User: A loop tyrosine stands out on the binding face of NifZ, a nitrogen fixation protein from Arthrobacter. Beside it lies a strand surface that mixes greasy residues with positive charge. Here are the sequences.

Target, NifZ: MPLKAKDRVIAHSDIKNQGKTIVKRGDRGVVVSANGSWGKSYVVAFVPSEAADGYPVLVEAVAEDQITPG

Starting binder: NVELSEADKEEIREVSDILADTAEMLKDEIIERHGVSPDRAERNLIRLAREIRDLMLSKAKDEREKEIAREITKRLIARIREMIAEEKANQ

Co-folded model of the target and the binder:
Amino acid sequence: MPLKAKDRVIAHSDIKNQGKTIVKRGDRGVVVSANGSWGKSYVVAFVPSEAADGYPVLVEAVAEDQITPG
Amino acid sequence: NVELSEADKEEIREVSDILADTAEMLKDEIIERHGVSPDRAERNLIRLAREIRDLMLSKAKDEREKEIAREITKRLIARIREMIAEEKANQ
């Protein structure tokens, strides 16, 4: 079954923004929404293990192969 | 002032409920796994709600869709405050 909103996920690999790692492999997240058109792009809110104060990180356009069910 | 249909109001309820469930899951992670105070978790979650609003606004095609996004966000923030108040009451 494809991932959907409220699904728990784990980052399969590091996710970078402008060359900086913002989510590390193994970080936990929750799917906020699934893009239905091409079926393989997600908006995910992560809470990185190393984040000060558990500061959540919203990541747009997360590919299916960047995350696994967790 | 944009008039929202009954279908629009139903969408607002459904999406805000889904987002509230997501926020509750994140609240548990932030407080329990990361040891963050309820007040700090609330600020972090409200900031996240505003980021989600901005994303919805960026995709909105007209003023009706923008108003829907604003209403969803207002409901989500109210739910976040309720969750945090409940968390404090249980401590």

How does the binder meet that face, and how far can the answers be trusted?

Reply: The structures are models, and every effect on binding given here comes from a computed interface score, not an experiment. In the starting model, the target's Tyr55 meets two residues of the binder's helix 2, Asn44 and Arg47. Helix 1 covers the strands: Asp21 forms a salt bridge with the target's Lys6, Glu29 forms one with its Arg28, and Met25 and Leu26 cover Val30. Helix 2 also places Leu48, Ile52 and Leu55 against the target's hydrophobic patch, which includes Val32, Val43 and Leu58. This starting binder is the first parent, and each design is compared with the parent of the moment.

User: Take R33E + R47L. Arg33 is on helix 1 near the target's Arg28, and Arg47 is on helix 2 at Tyr55. What happens?

Reply: Predicted binding is unchanged, so the parent stays. Glu33 replaces a like-charged neighbor of Arg28 with a salt bridge. Leu47 still touches Tyr55 but loses the hydrogen bonds to Tyr55 and to the backbone of Pro56. Because the two mutations came together, the result can't say whether a gain offset a loss or neither mattered much.

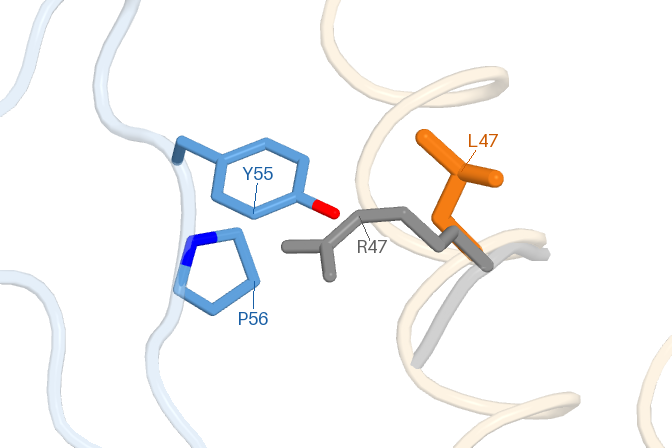
R47L beside the target's Tyr55 and Pro56, with the old side chain gray, the new one orange and the target's residues blue. Only one of the repeated predictions is pictured each time, with dashes for its possible hydrogen bonds; some don't hold up in repeat predictions, and the text doesn't count them.

User: Now H34R, near the end of helix 1. His34 rests against Val47, Ser49 and Gly54 of the target.

Reply: This design is predicted to bind about as well as the parent, which is kept. Arg34 gives up the contacts with Val47 and Gly54, stays against Ser49, and hydrogen-bonds to the backbone of Pro48, Ser49 and Ala51. The new polar contacts may roughly pay for the lost ones.

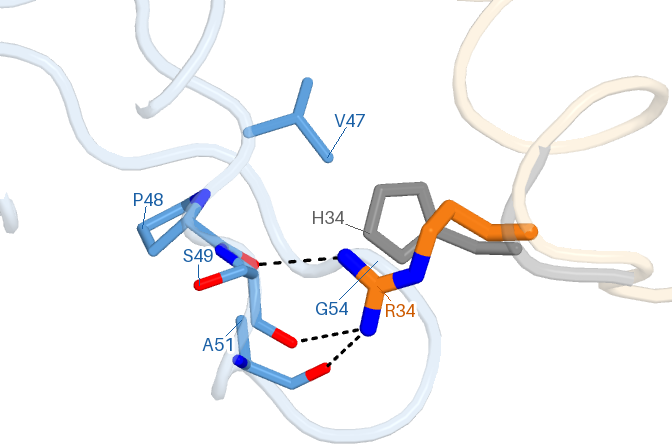
H34R near the target's Val47, Pro48, Ser49, Ala51 and Gly54.

User: What does E71Q do, over on helix 3?

Reply: Computed binding does not move, and the parent stays. Neither Glu71 nor Gln71 has a steady contact with the target. Removing a negative charge here probably matters little because the position is away from the interface.

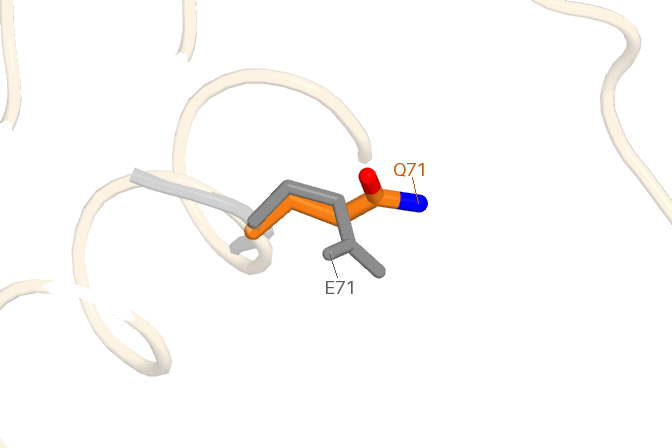
E71Q on helix 3, where no target residue is close enough to be drawn.

User: Back to helix 1 with T22L. Thr22 sits against the target's Val30.

Reply: Computed binding goes down, and the parent is kept. Leu22 touches Val32 as well as Val30, so it has more hydrophobic contact, yet the design scores worse. Leucine is larger than threonine, and the extra bulk may fit poorly in this spot.

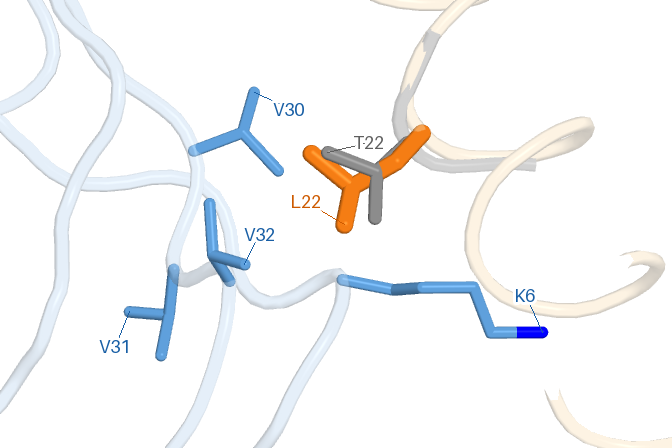
T22L near the target's Lys6, Val30, Val31 and Val32.

User: And V36Y? Val36 is in the loop between helices 1 and 2, against the target's Asp53.

Reply: The design is predicted to bind much more weakly, so Val36 stays. Tyr36 hydrogen-bonds to the backbone of Asp53 and Gly54 and touches Gly54, but it no longer rests against Asp53. The binder's Arg40 loses its close packing with Asp53 too. A likely reason is size: tyrosine is far bulkier than valine, and the new hydrogen bonds do not make up for the disturbance.

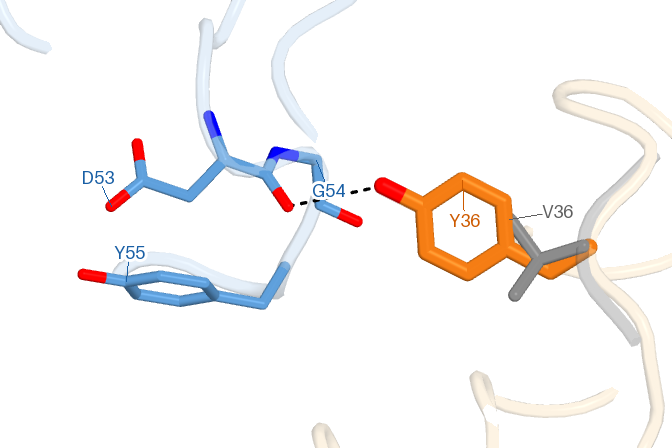
V36Y near the target's Asp53, Gly54 and Tyr55.

User: Return to position 22, this time with T22S.

Reply: Predicted binding is reduced, and the parent keeps Thr22. Ser22 hydrogen-bonds to the backbone of Val31 but loses the contact with Val30. Serine lacks threonine's methyl group, so the probable cost is hydrophobic contact. With T22L also worse, both a smaller and a larger side chain have now failed to improve on threonine in the predictions.

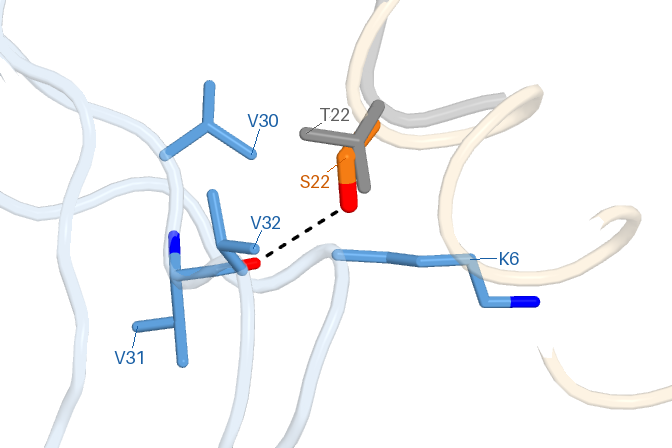
T22S near the target's Lys6, Val30, Val31 and Val32.

User: What about N44F on helix 2? Asn44 hydrogen-bonds to the backbone of Asp53 and sits against Tyr55 and Pro56.

Reply: This one is predicted to bind more weakly, so Asn44 stays. Phe44 touches Asp53, Gly54, Tyr55 and Pro56, which looks generous, but it cannot make asparagine's hydrogen bond. Around it, Val36 and Arg40 lose their contacts with Asp53, including Arg40's salt bridge, while Glu51 gains a hydrogen bond to Tyr55. The large, nonpolar ring seems a poor trade for a small polar group here.

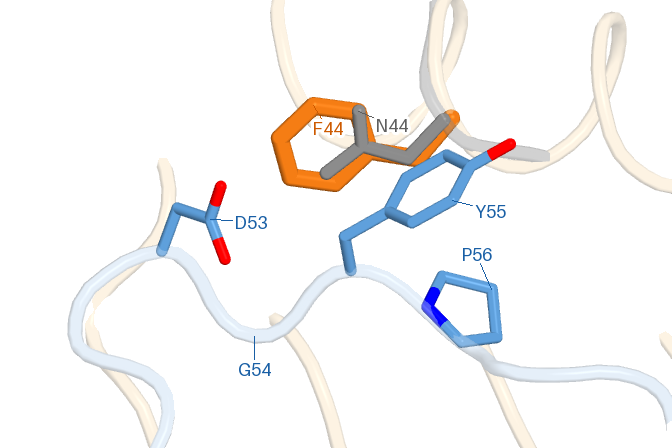
N44F near the target's Asp53, Gly54, Tyr55 and Pro56.

User: L19I is a subtler change on helix 1. Leu19 only grazes the target's Val32.

Reply: Predicted binding is unchanged, and the parent stays. Ile19 grazes Val32 just as leucine did, although Glu29 loses its close packing against Arg28. The two side chains are equally greasy and nearly the same size, which probably explains the small effect.

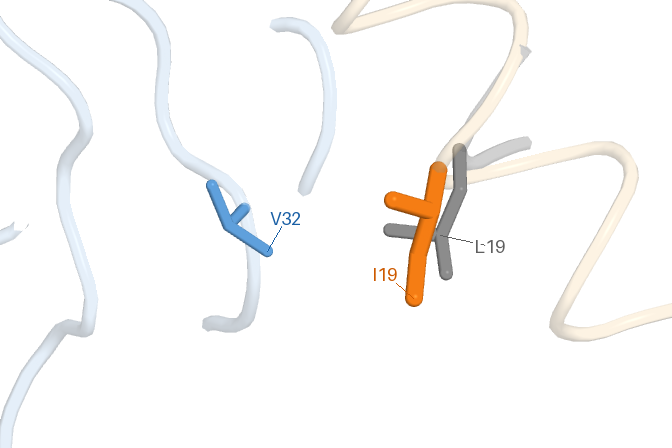
L19I near the target's Val32.

User: Then M25F. Met25 lies across Lys6, Arg8 and Val30.

Reply: Computed binding falls, so methionine is kept. Phe25 holds on to Arg8 and Val30 and adds Gly29, but it leaves Lys6, which Thr22 now touches instead. Elsewhere, Glu29 loses its packing against Arg28 and Leu48 loses Ala45. A rigid aromatic ring may adapt less well than methionine's flexible chain to this mixed surface.

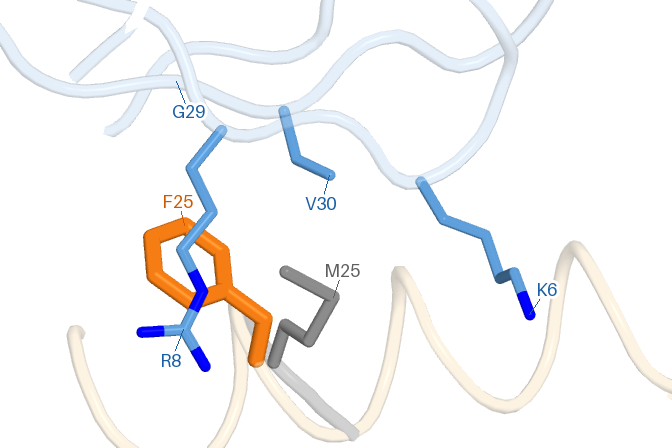
M25F near the target's Lys6, Arg8, Gly29 and Val30.

User: What of V15A, further back on helix 1?

Reply: The score barely distinguishes this design from the parent, which remains. Position 15 has no steady target contact before or after the mutation. His34 gains a hydrogen bond to the backbone of Pro48 and loses its packing against Ser49, but this small rearrangement brings no predicted benefit. Trimming a side chain away from the interface appears to be tolerated.

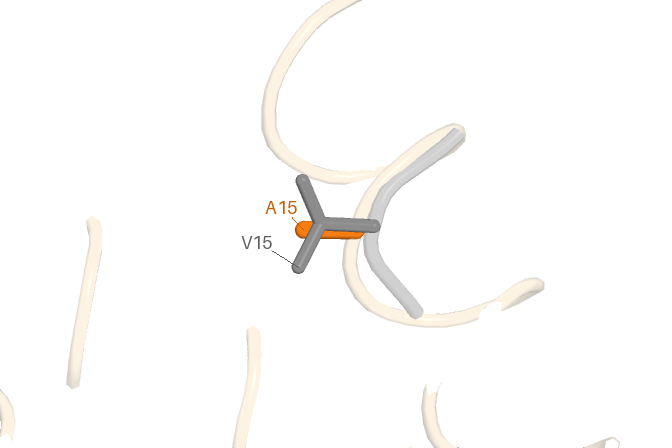
V15A on helix 1, where no target residue is close enough to be drawn.

User: E29K reverses a charge. Glu29 forms a salt bridge with the target's Arg28 and also touches Val47.

Reply: Computed binding drops sharply, and Glu29 stays. Lys29 still touches Val47, but it puts a positive charge near Arg28 where there had been a salt bridge. Leu26 also loses Val30 and Ala45, and Arg33 loses its contact with Arg28. New hydrogen bonds from His34 to the backbone of Ala51 and from Glu51 to Tyr55 do not rescue the design. Charge repulsion is the likeliest cause.

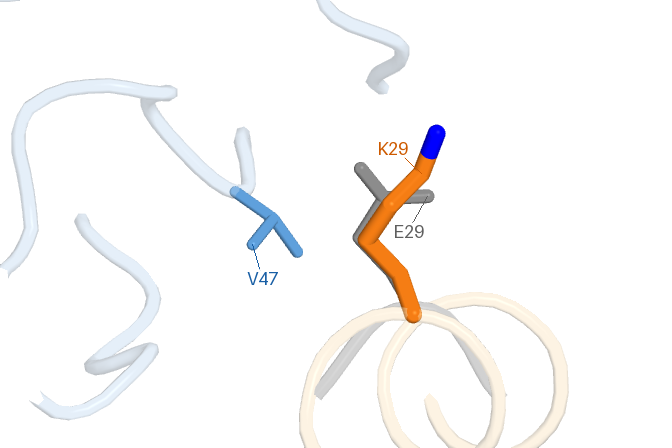
E29K near the target's Val47, with the old binder laid onto the new pose.

User: Now R47W, back at Tyr55. Could an aromatic side chain replace the arginine?

Reply: Predicted binding is unchanged, so the parent keeps Arg47. Trp47 does not settle against Tyr55. It loses both of arginine's hydrogen bonds and only grazes Pro56. Ile30 also loses Pro56, while Asn44 gains a hydrogen bond to the backbone of Gly54. The contacts alone don't explain why so much change costs so little.

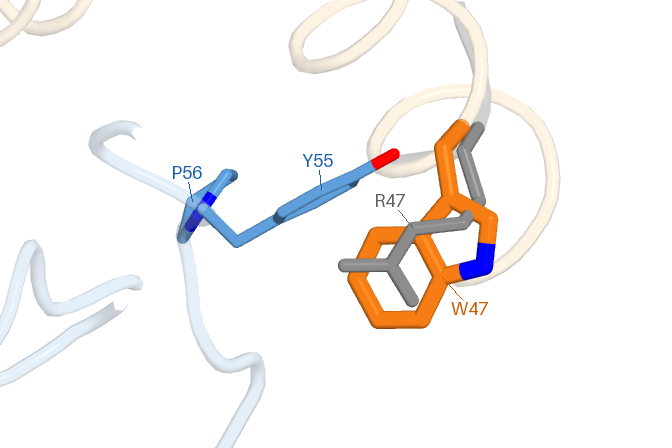
R47W near the target's Tyr55 and Pro56.

User: Next is a pair, L26I + E51S. Leu26 covers Val30 and Ala45 from helix 1, and Glu51 on helix 2 just reaches Leu58.

Reply: The pair leaves computed binding where it was, and the parent stays. Ile26 keeps Val30 and Ala45 and adds Val47 and Pro56. Ser51 rests against Leu58, as Leu55 now does, and Lys59 forms a salt bridge with the target's Glu60. The model shows more contacts but no better score, a reminder that counting contacts is not enough. The separate effects of the two mutations remain unknown.

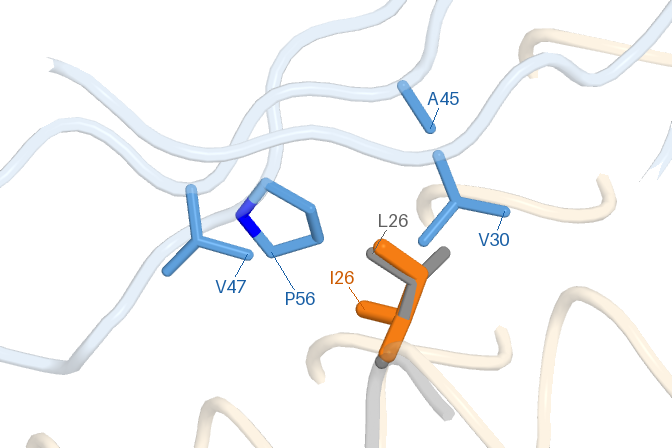
L26I near the target's Val30, Ala45, Val47 and Pro56.

User: Another pair involves the same leucine: L26F + I52L. Ile52 sits against Val32 and Leu58.

Reply: The pair is predicted to bind much more weakly, and neither mutation is kept. The model cannot place this complex reliably, so its contacts can't be used to explain the loss. Phenylalanine's extra size in a tightly covered area is one possible cause, but I52L changed at the same time and may share the blame.

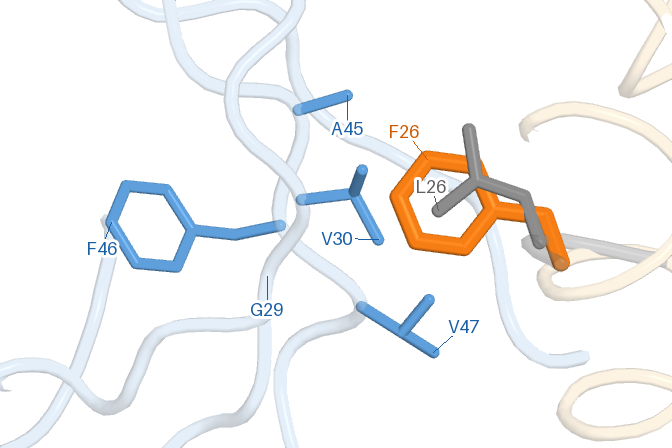
L26F near the target's Gly29, Val30, Ala45, Phe46 and Val47.

User: Position 25 again, with M25K. That puts a positive charge near Lys6 and Arg8.

Reply: Predicted binding is unchanged, so Met25 stays. Lys25 still touches Arg8 and Val30 despite the like charge at Arg8, and it hydrogen-bonds to the backbone of Lys6. Thr22 also gains a hydrogen bond to the backbone of Val31. Lysine is long and flexible like methionine, which may help it find a tolerable position where phenylalanine did not.

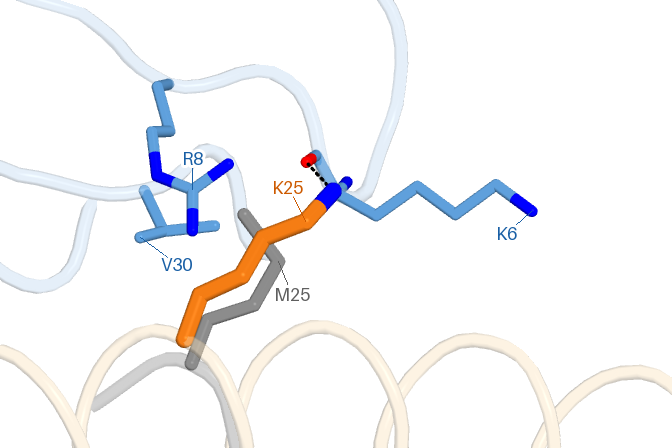
M25K near the target's Lys6, Arg8 and Val30.

User: And R47N, with a shorter polar side chain facing Tyr55?

Reply: Computed binding holds level, and the parent is unchanged. Asn47 keeps a hydrogen bond to Tyr55 but loses arginine's packing there and its bond to the backbone of Pro56. Like tryptophan before it, asparagine loses contacts at no clear predicted cost, so this position seems forgiving.

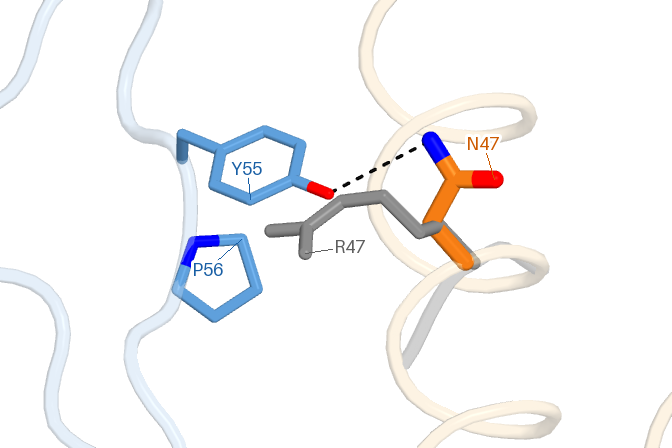
R47N near the target's Tyr55 and Pro56.

User: Consider R40I on helix 2. Arg40 rests against Asp53 and forms a salt bridge with it.

Reply: Computed binding goes up, and R40I is carried forward into a new parent. Ile40 loses the salt bridge but still rests against Asp53, while Glu29 loses its packing against Arg28. A charged side chain must shed water to form a salt bridge, so this one may have been worth little overall. The result also suggests that losing this salt bridge was not, by itself, what hurt N44F.

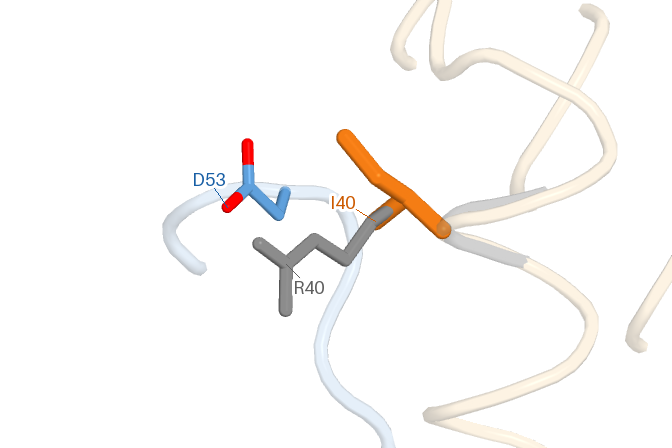
R40I near the target's Asp53.

User: With Ile40 in the parent, what does E63P do on helix 3?

Reply: Predicted binding is the same as the new parent's, so Glu63 stays. Neither side chain has a steady target contact. Proline often disturbs helices, but any disturbance here does not show up in the computed binding, probably because the position lies away from the interface.

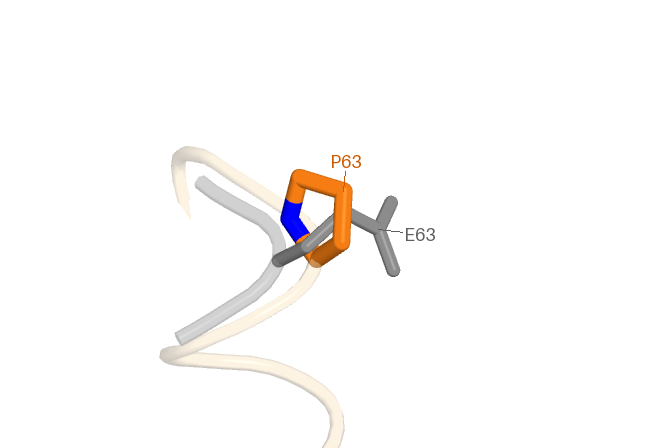
E63P on helix 3, where no target residue is close enough to be drawn.

User: Now T22V + H34R, also made on the parent with Ile40.

Reply: This design is predicted to bind more tightly, and both mutations join R40I in the parent. Val22 touches Lys6 as well as Val30. Arg34 again exchanges contacts with Val47 and Gly54 for hydrogen bonds to the backbone of Pro48, Ser49 and Ala51. Arg47 gains a hydrogen bond to the backbone of Pro56, while Leu48 loses Ala45. Valine is close to threonine in size but fully nonpolar, which may suit Val30. Still, H34R alone made no difference in the earlier parent, and T22V was never tried alone, so the credit can't be divided.

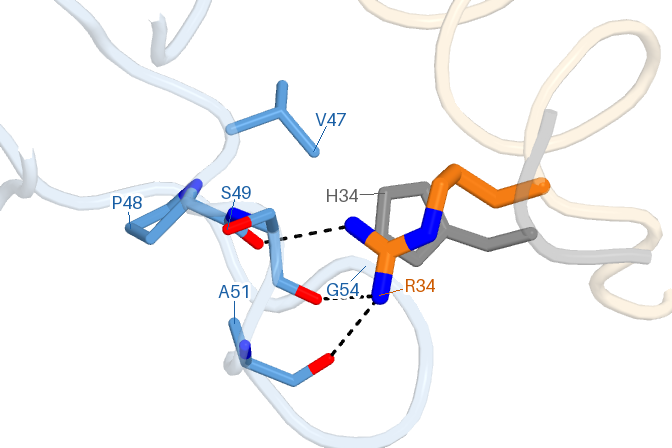
H34R near the target's Val47, Pro48, Ser49, Ala51 and Gly54.

User: Which design stands best overall?

Reply: It is the one carrying T22V + H34R + R40I, which is predicted to bind more tightly than the starting binder, with a confidently modelled interface.

Final binder: NVELSEADKEEIREVSDILADVAEMLKDEIIERRGVSPDIAERNLIRLAREIRDLMLSKAKDEREKEIAREITKRLIARIREMIAEEKANQ

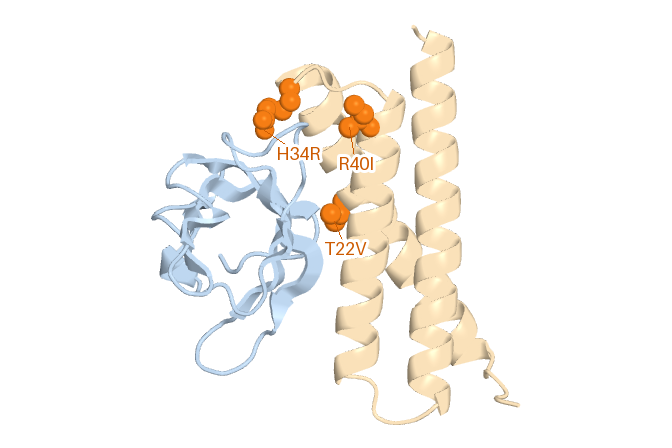
The whole final complex, with the target pale blue, the binder pale orange, and the side chains that differ from the start shown as orange spheres.

User: So what does this target want from a binder?

Reply: The predictions favor matching each part of the face separately. Opposite Arg28, position 29 should stay acidic, since lysine there is strongly disfavored. Near Val30, position 22 seems to want a compact side chain: serine and leucine both score worse than threonine, and valine looks promising, though it was tested only alongside H34R. Position 25 accepts long, flexible methionine or lysine, but not phenylalanine.

At the Asp53 loop, keep position 36 small and nonpolar, and avoid tyrosine. Isoleucine is favored over arginine at position 40, so a salt bridge is not automatically an advantage. Asparagine suits position 44 better than phenylalanine, probably because it can hydrogen-bond to the backbone. Position 34 accepts histidine or arginine, and arginine can reach the backbone of the neighboring loop.

Around Tyr55, position 47 is tolerant: asparagine and tryptophan match arginine, as does leucine when paired with R33E. At position 26, leucine works and isoleucine is tolerated alongside E51S. Be wary of phenylalanine there, though its poor result came with I52L. Asp21 against Lys6, and Leu48 and Leu55 on the hydrophobic patch, remain in the final interface, but no mutation tested them. Positions 15, 63 and 71 lie away from the target, and the changes tried there offer no predicted gain.